The target was a single-stranded DNA-binding protein from Mortierellaceae, possibly just one domain of it. The site lay mostly on β-strands, with some neighbouring loops, and mixed hydrophobic side chains with polar and charged ones.

Target sequence: MVIIYLCHQPAIGSVRTLINKAIIVGRVGQDAETSQVGDRTVVHFSVATSETRKDDQDNLIQTTHWHRIVSWDQKRNPFLADRVHKGDLVYVEGPVHYKSYTGKDGTEKHLTEIVLKTFQSLSPKEHSKE

The starting design was a 65-residue minibinder with this sequence: SSLREQLEALKARYEANKKEFEDQLREMEKNGDPEAEDFRRMLEQFKRNMQKVIAELEAEVAAAQ

This is the structural model for those sequences.
Amino acid sequence: MVIIYLCHQPAIGSVRTLINKAIIVGRVGQDAETSQVGDRTVVHFSVATSETRKDDQDNLIQTTHWHRIVSWDQKRNPFLADRVHKGDLVYVEGPVHYKSYTGKDGTEKHLTEIVLKTFQSLSPKEHSKE
Amino acid sequence: SSLREQLEALKARYEANKKEFEDQLREMEKNGDPEAEDFRRMLEQFKRNMQKVIAELEAEVAAAQ
């Protein structure tokens, strides 16, 4: 499982392209969910990645991170809703967005999302692609 | 698509991303960008991680034959 975040600010005095691109290979946590925001659909799912390291005592420590993936692409969203299933190994790529919202208890919550630009299923089994 | 077709698409995407990032690093080094070394380290980590994913999938495709 792989987590890659690429974000670059240009050097002072240079003109160059800024990069905001996250690349994640991991397992889907639950089937993709569709919701409605105004007259647009939003498809979202989570992807799990795990990292393993050794501590000073040579014990294996595993850390799991959950990445929220959202898609606003009206043409692709029906395909994603049908294609993205729990346990699938997937490649996802897109810019990172940071947002905040008010929780049910009235507290401010913070959310990091990857806005989906590129999706690939890497599962050995084919799903309802037809 | 089959797993083999998805693996080949992933490899092509890796090469395209690698080229994009290598071109960016080259430009940073040409301009003396103080962040070039950190970007280089990030690029090397990206290569190692994607090569590992690709190798694992190649083994899975080969085992299915």

Two binder helices faced the target. The first ran past target residues Q120, Y91, E93, K21 and I19, while the second lay against V2, I4, L6, I23 and V25. Each mutant was built on the incumbent, the best design up to that point, and compared with it. Nothing here was made or assayed, so all structures and binding effects are predictions.

The first mutant combined Q to K at position 6 with F to N at position 39, for a predicted gain. In the first helix, Q6 had hydrogen-bonded to the target's Q120. Lysine kept the backbone hydrogen bond there and also bonded to the backbone of target S121 and S123, a reach that suits its long, amine-tipped side chain. In the second helix, F39 had only grazed target H8, and asparagine found no lasting partner. Binder N17 picked up target I23, while binder L57 left target L122. Neither substitution was tried alone, and both were carried into the new incumbent.

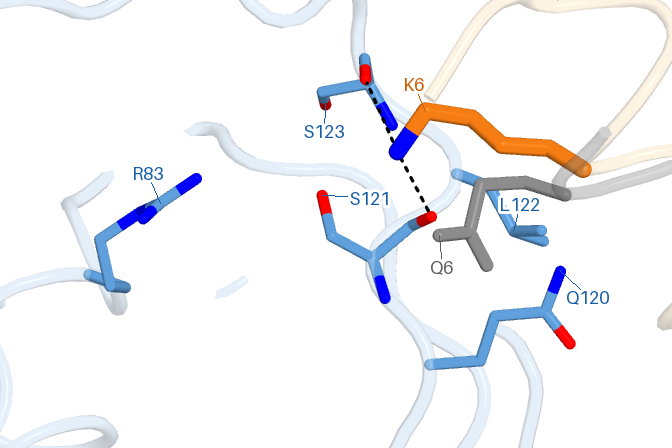
Q to K at position 6 near target Q120, S121, L122 and S123, with the old side chain gray, the new one orange and target residues blue. Each close-up shows one of several predicted models, with close polar atoms joined by dashes; only those that persist from model to model count as bonds in the text.

Pairing N to Y at position 17 with E to R at position 20 produced a large predicted loss. Both sat in the first helix, where N17 had hydrogen-bonded to target K21, Y91 and E93, and E20 had formed a salt bridge with K21. The mutant could not be placed reliably on the target. A bulky ring among polar partners and a positive charge facing lysine were both plausible causes.

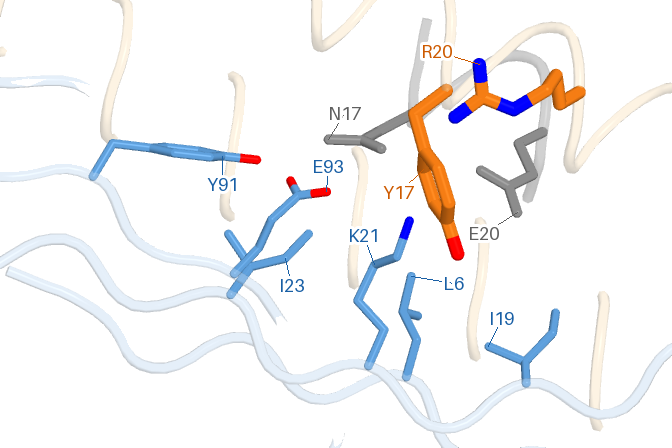
N to Y at position 17 and E to R at position 20, with target K21, I23, Y91 and E93.

F to Y at position 21, together with P to E at position 34, was expected to hurt. The first helix's F21 had rested against target I19, K21 and I23, whereas tyrosine lay against target L6 in a shifted pose. Binder R13 left target T118 and Q120 and paired with E93, close to the like charge of K21. Position 34, in a loop, had no stable contact with either side chain.

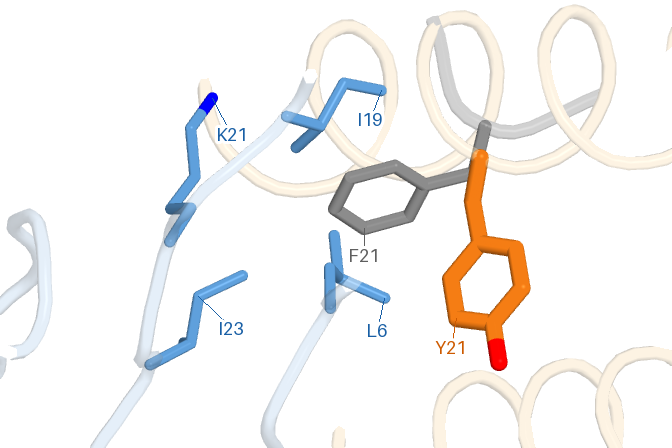
F to Y at position 21, with target L6, I19, K21 and I23.

Changing M to Y at position 42 was predicted to be neutral. This second-helix methionine had brushed target Y5, L6 and C7, and tyrosine settled against Y5. Binder N39 gained a hydrogen bond to Y5, and binder N49 reached target I3 and the backbone of V2. The added contacts brought no clear advantage, and the incumbent kept methionine.

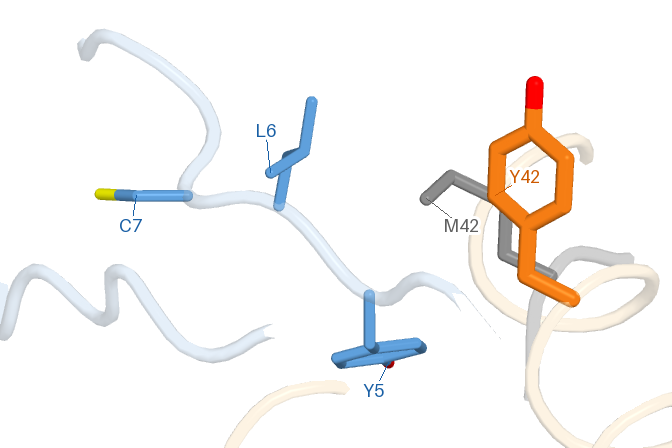
M to Y at position 42, with target Y5, L6 and C7.

On its own, F to Y at position 21 gave a predicted loss. Phenylalanine's packing against target I19, K21 and I23 disappeared, and tyrosine held no consistent contact in its place. The added hydroxyl probably suited this largely nonpolar patch poorly, since burying it without a hydrogen-bond partner is costly.

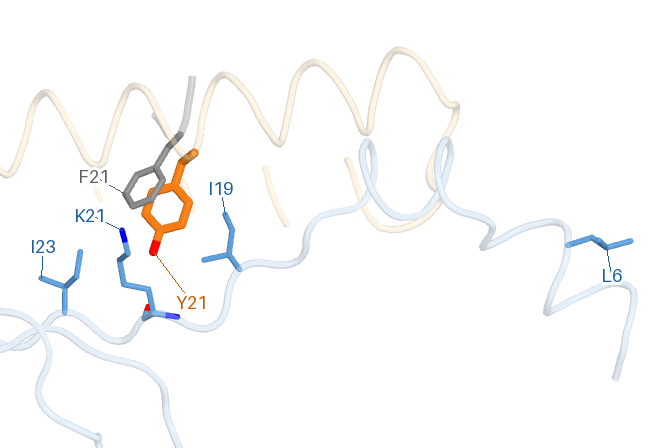
F to Y at position 21 alone, beside target L6, I19, K21 and I23.

The substitution of N to V at position 17 was predicted to be harmful. Valine is close to asparagine in size, but its side chain cannot hydrogen-bond. The bonds to target K21, Y91 and E93 gave way to faint contact with I23, Y91 and E93. Binder R13 also traded its hydrogen bond to target Q120 for a salt bridge with E93, near the positive K21. A compact shape alone was apparently not enough.

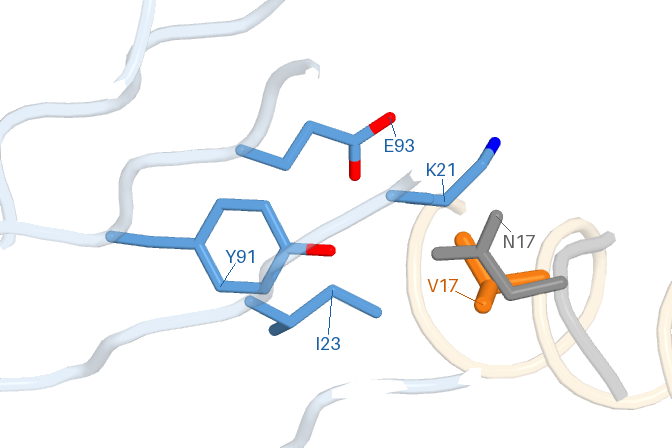
N to V at position 17, with target K21, I23, Y91 and E93.

With F to W at position 21, the result was a predicted loss. Tryptophan only skimmed target I19, where phenylalanine had covered I19, K21 and I23, and binder R13 lost its hydrogen bond to target Q120. The double ring may have been too large to sit in the same place.

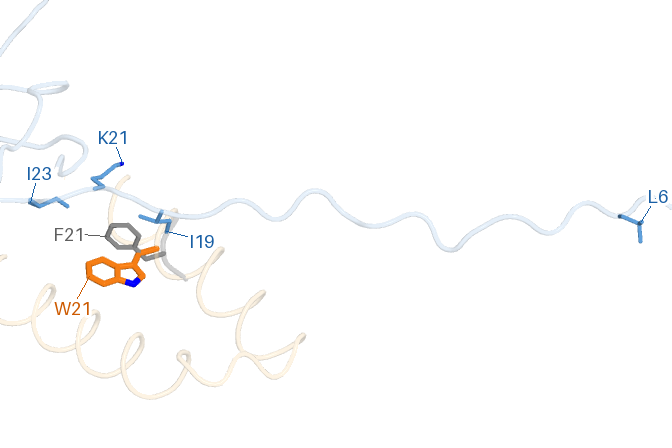
F to W at position 21, with target L6, I19, K21 and I23.

Going from F to M at position 21 was also expected to hurt. Methionine lay against target Y5 and gave up I19, K21 and I23. It is hydrophobic but flexible, so its result, alongside those of tyrosine and tryptophan, suggested that this patch favored the particular shape of a plain phenyl ring.

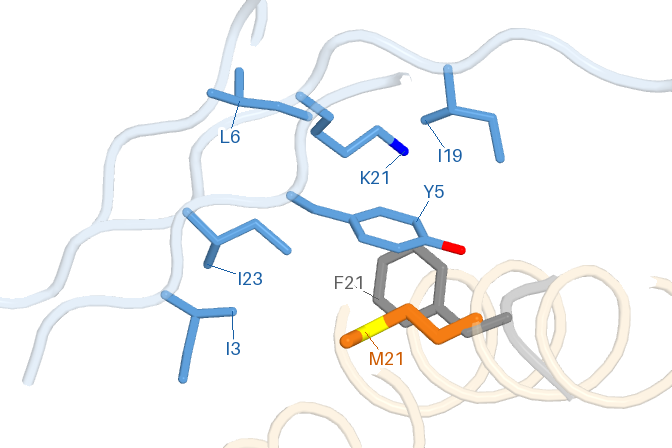
F to M at position 21, with target Y5, I19, K21 and I23.

A predicted loss followed Q to L at position 45, in the second helix. Neither glutamine nor leucine stayed in touch with the target, so the contacts did not explain the result.

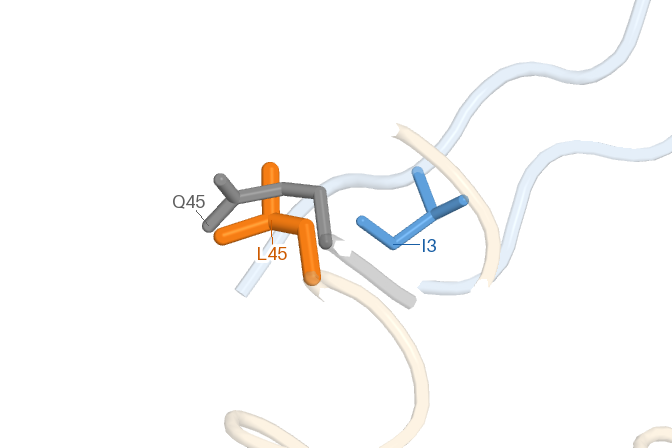
Q to L at position 45, with target I3.

Tried singly, N to Y at position 17 was expected to hurt badly. No dependable binding arrangement emerged to replace the one in which asparagine bonded to target K21, Y91 and E93 and packed against I23. Tyrosine was thus damaging even with binder E20 intact, probably because its ring could not fit among those side chains.

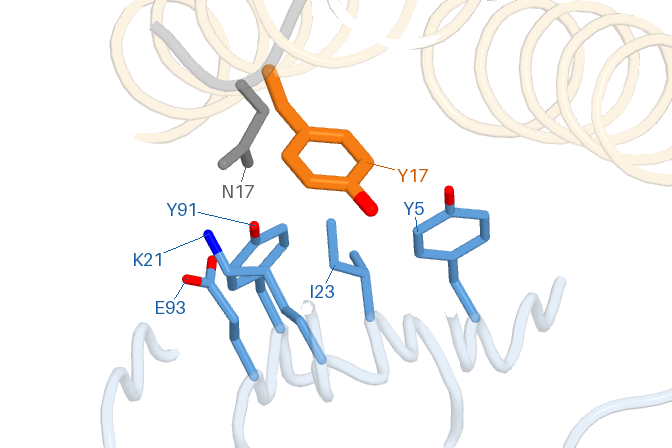
N to Y at position 17, with target K21, I23, Y91 and E93.

The combination of N to K at position 17 and N to I at position 49 was predicted to be very harmful. The model could not settle where this mutant sat. Lysine is longer than asparagine, cannot accept hydrogen bonds through its charged tip, and might have been repelled by target K21. However, N49 in the second helix had packed against target I4, so either substitution could have contributed.

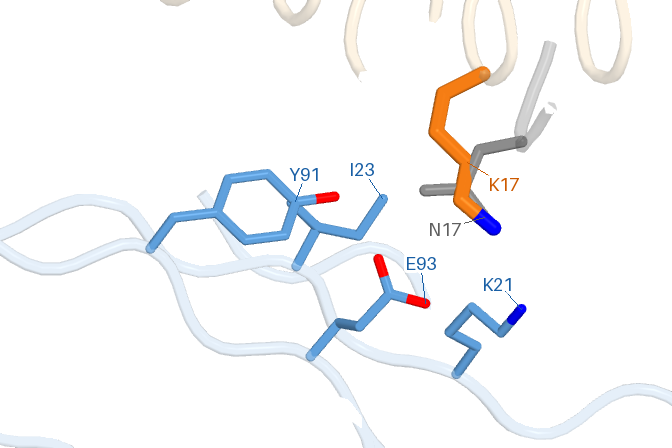
N to K at position 17, with target K21, I23, Y91 and E93.

Changing R to F at position 13 gave a predicted gain. In the first helix, arginine had lain against target Y91 and T118 and hydrogen-bonded to Q120. Phenylalanine packed against all of them, and the mutant came out ahead despite losing that bond and binder K6's backbone bond to Q120. A rigid nonpolar ring likely covered this surface better than a flexible charged chain. This mutant became the incumbent.

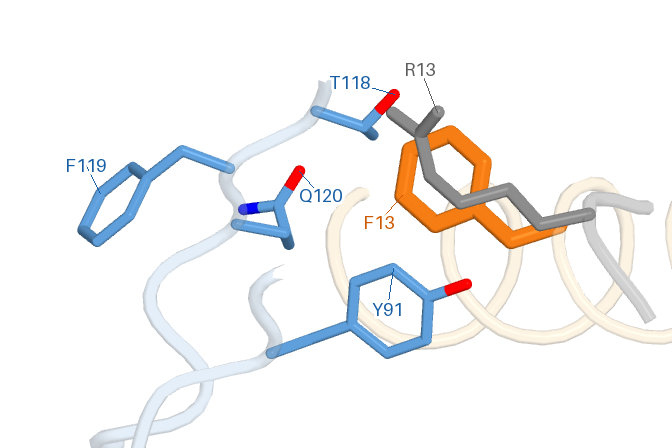
R to F at position 13, with target Y91, T118, F119 and Q120.

N to Y at position 17, this time with Q to M at position 24, brought a large predicted loss. The binder took up a different pose. Tyrosine abandoned asparagine's partners to pack against target L122 and bond to its backbone. Position 24, in the first helix, moved from target I19 to P124. These new contacts evidently did not replace the original interface, and methionine's own effect remained unknown.

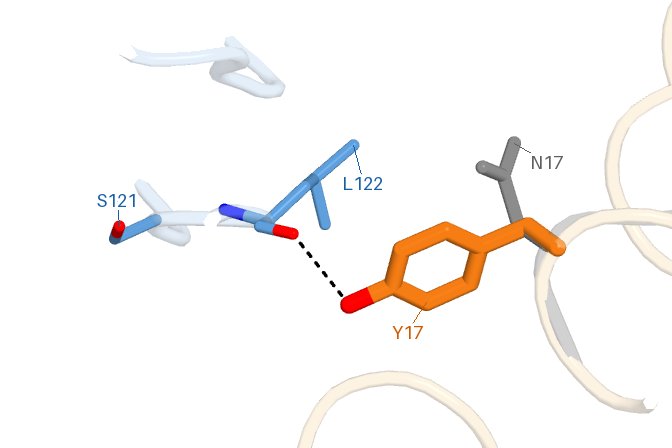
N to Y at position 17, with target S121 and L122 and the incumbent superimposed on the mutant.

The substitution of A to R at position 16 was expected to help. Alanine had made no lasting contact from the first helix, but arginine was long enough to form a salt bridge with target E93. Binder K6 also gained packing against target L122. The likely benefit was a complementary charge added without displacing binder N17 from E93. The arginine was carried forward in the new incumbent.

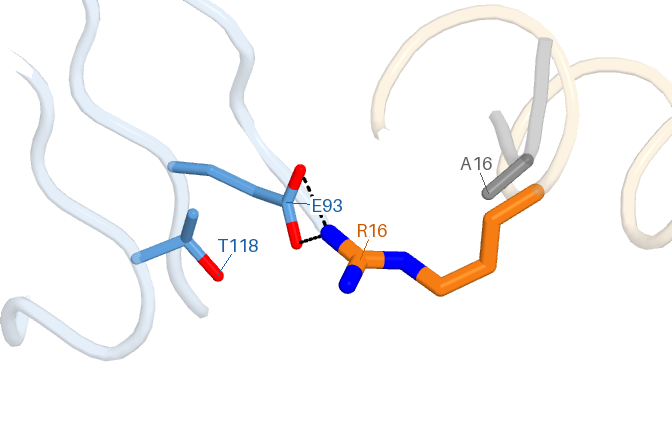
A to R at position 16, with target E93 and T118.

Reverting F to R at position 13 was predicted to be harmful. Arginine still packed against target Y91 and T118, and the hydrogen bonds from binder positions 6 and 13 to target Q120 returned. However, the ring's packing on Q120 was lost, as was the salt bridge between binder R16 and target E93. The two nearby arginines may have repelled each other, though phenylalanine had been preferred even before R16 was present.

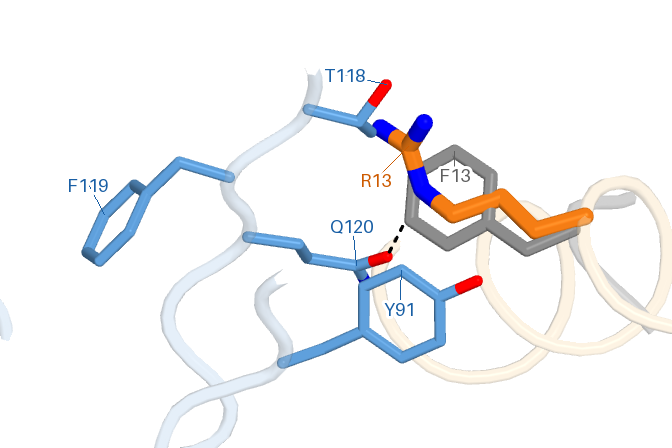
F to R at position 13, with target Y91, T118, F119 and Q120.

For N to Q at position 17, the predicted loss was large. Glutamine has the same amide and just one more methylene, yet the mutant had no trustworthy placement on the target. Taken with valine and tyrosine, this suggested that bonding to target K21, Y91 and E93 required both the right polar group and the right length.

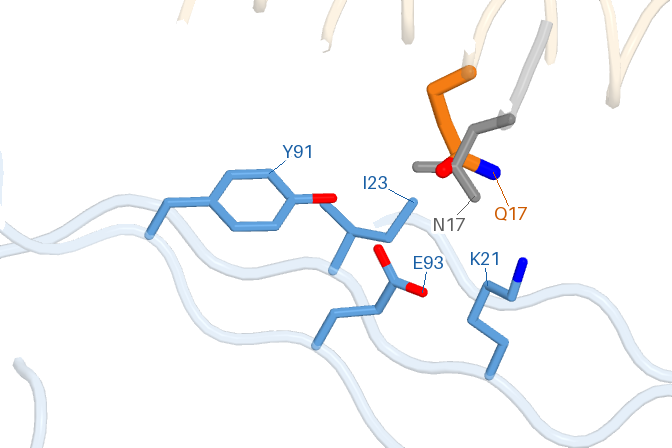
N to Q at position 17, with target K21, I23, Y91 and E93.

F to M at position 21, joined by E to W at position 27, was expected to hurt. Phenylalanine had by then been packing against target Y5 as well as I19, K21 and I23, and methionine kept only Y5. Binder Q24 also lost target I19. Farther along the first helix, tryptophan grazed target P10 and S14, where glutamate had had no regular partner, but the pair still fell short of the incumbent.

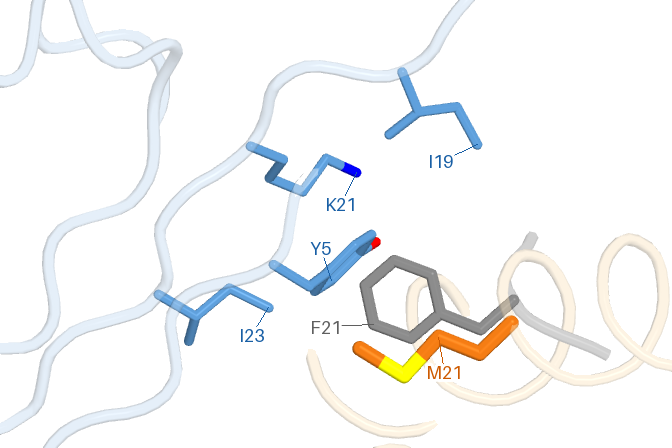
F to M at position 21, with target Y5, I19, K21 and I23.

The best design overall carried four substitutions: Q to K at position 6, R to F at position 13, A to R at position 16 and F to N at position 39. It showed a large predicted gain over the start, and its interface was modelled with confidence.

Final sequence: SSLREKLEALKAFYERNKKEFEDQLREMEKNGDPEAEDNRRMLEQFKRNMQKVIAELEAEVAAAQ

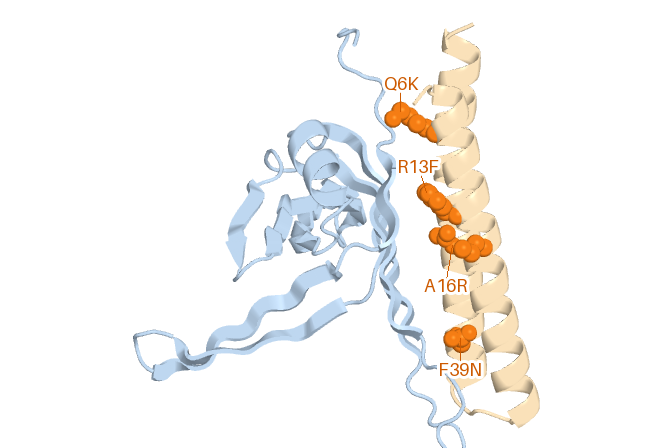
The whole final complex, with the target pale blue, the binder pale orange and the side chains that differ from the start as orange spheres.

The predictions favored a first helix with a small polar anchor between two phenyl rings. The anchor was asparagine at binder position 17, hydrogen-bonded to target K21, Y91 and E93. Phenylalanine at position 13 covered target Y91, T118 and Q120, and phenylalanine at position 21 covered Y5, I19, K21 and I23. Complementary charges flanked the anchor, with arginine at 16 facing target E93 and glutamate at 20 facing target K21. Lysine at 6 reached the target backbone at S121 and S123, although neither it nor glutamate 20 was assessed in isolation. The second helix supplied mostly hydrophobic packing, through binder M42, F46, M50 and V53, against target M1, I3, Y5, I23, V25 and Y91. Binder N39 added a hydrogen bond to target Y5, and position 42 tolerated tyrosine.

The predictions argued most strongly against a longer or bulkier side chain at binder position 17. They also disfavored valine there, tyrosine, tryptophan or methionine at 21, arginine at 13 and leucine at 45.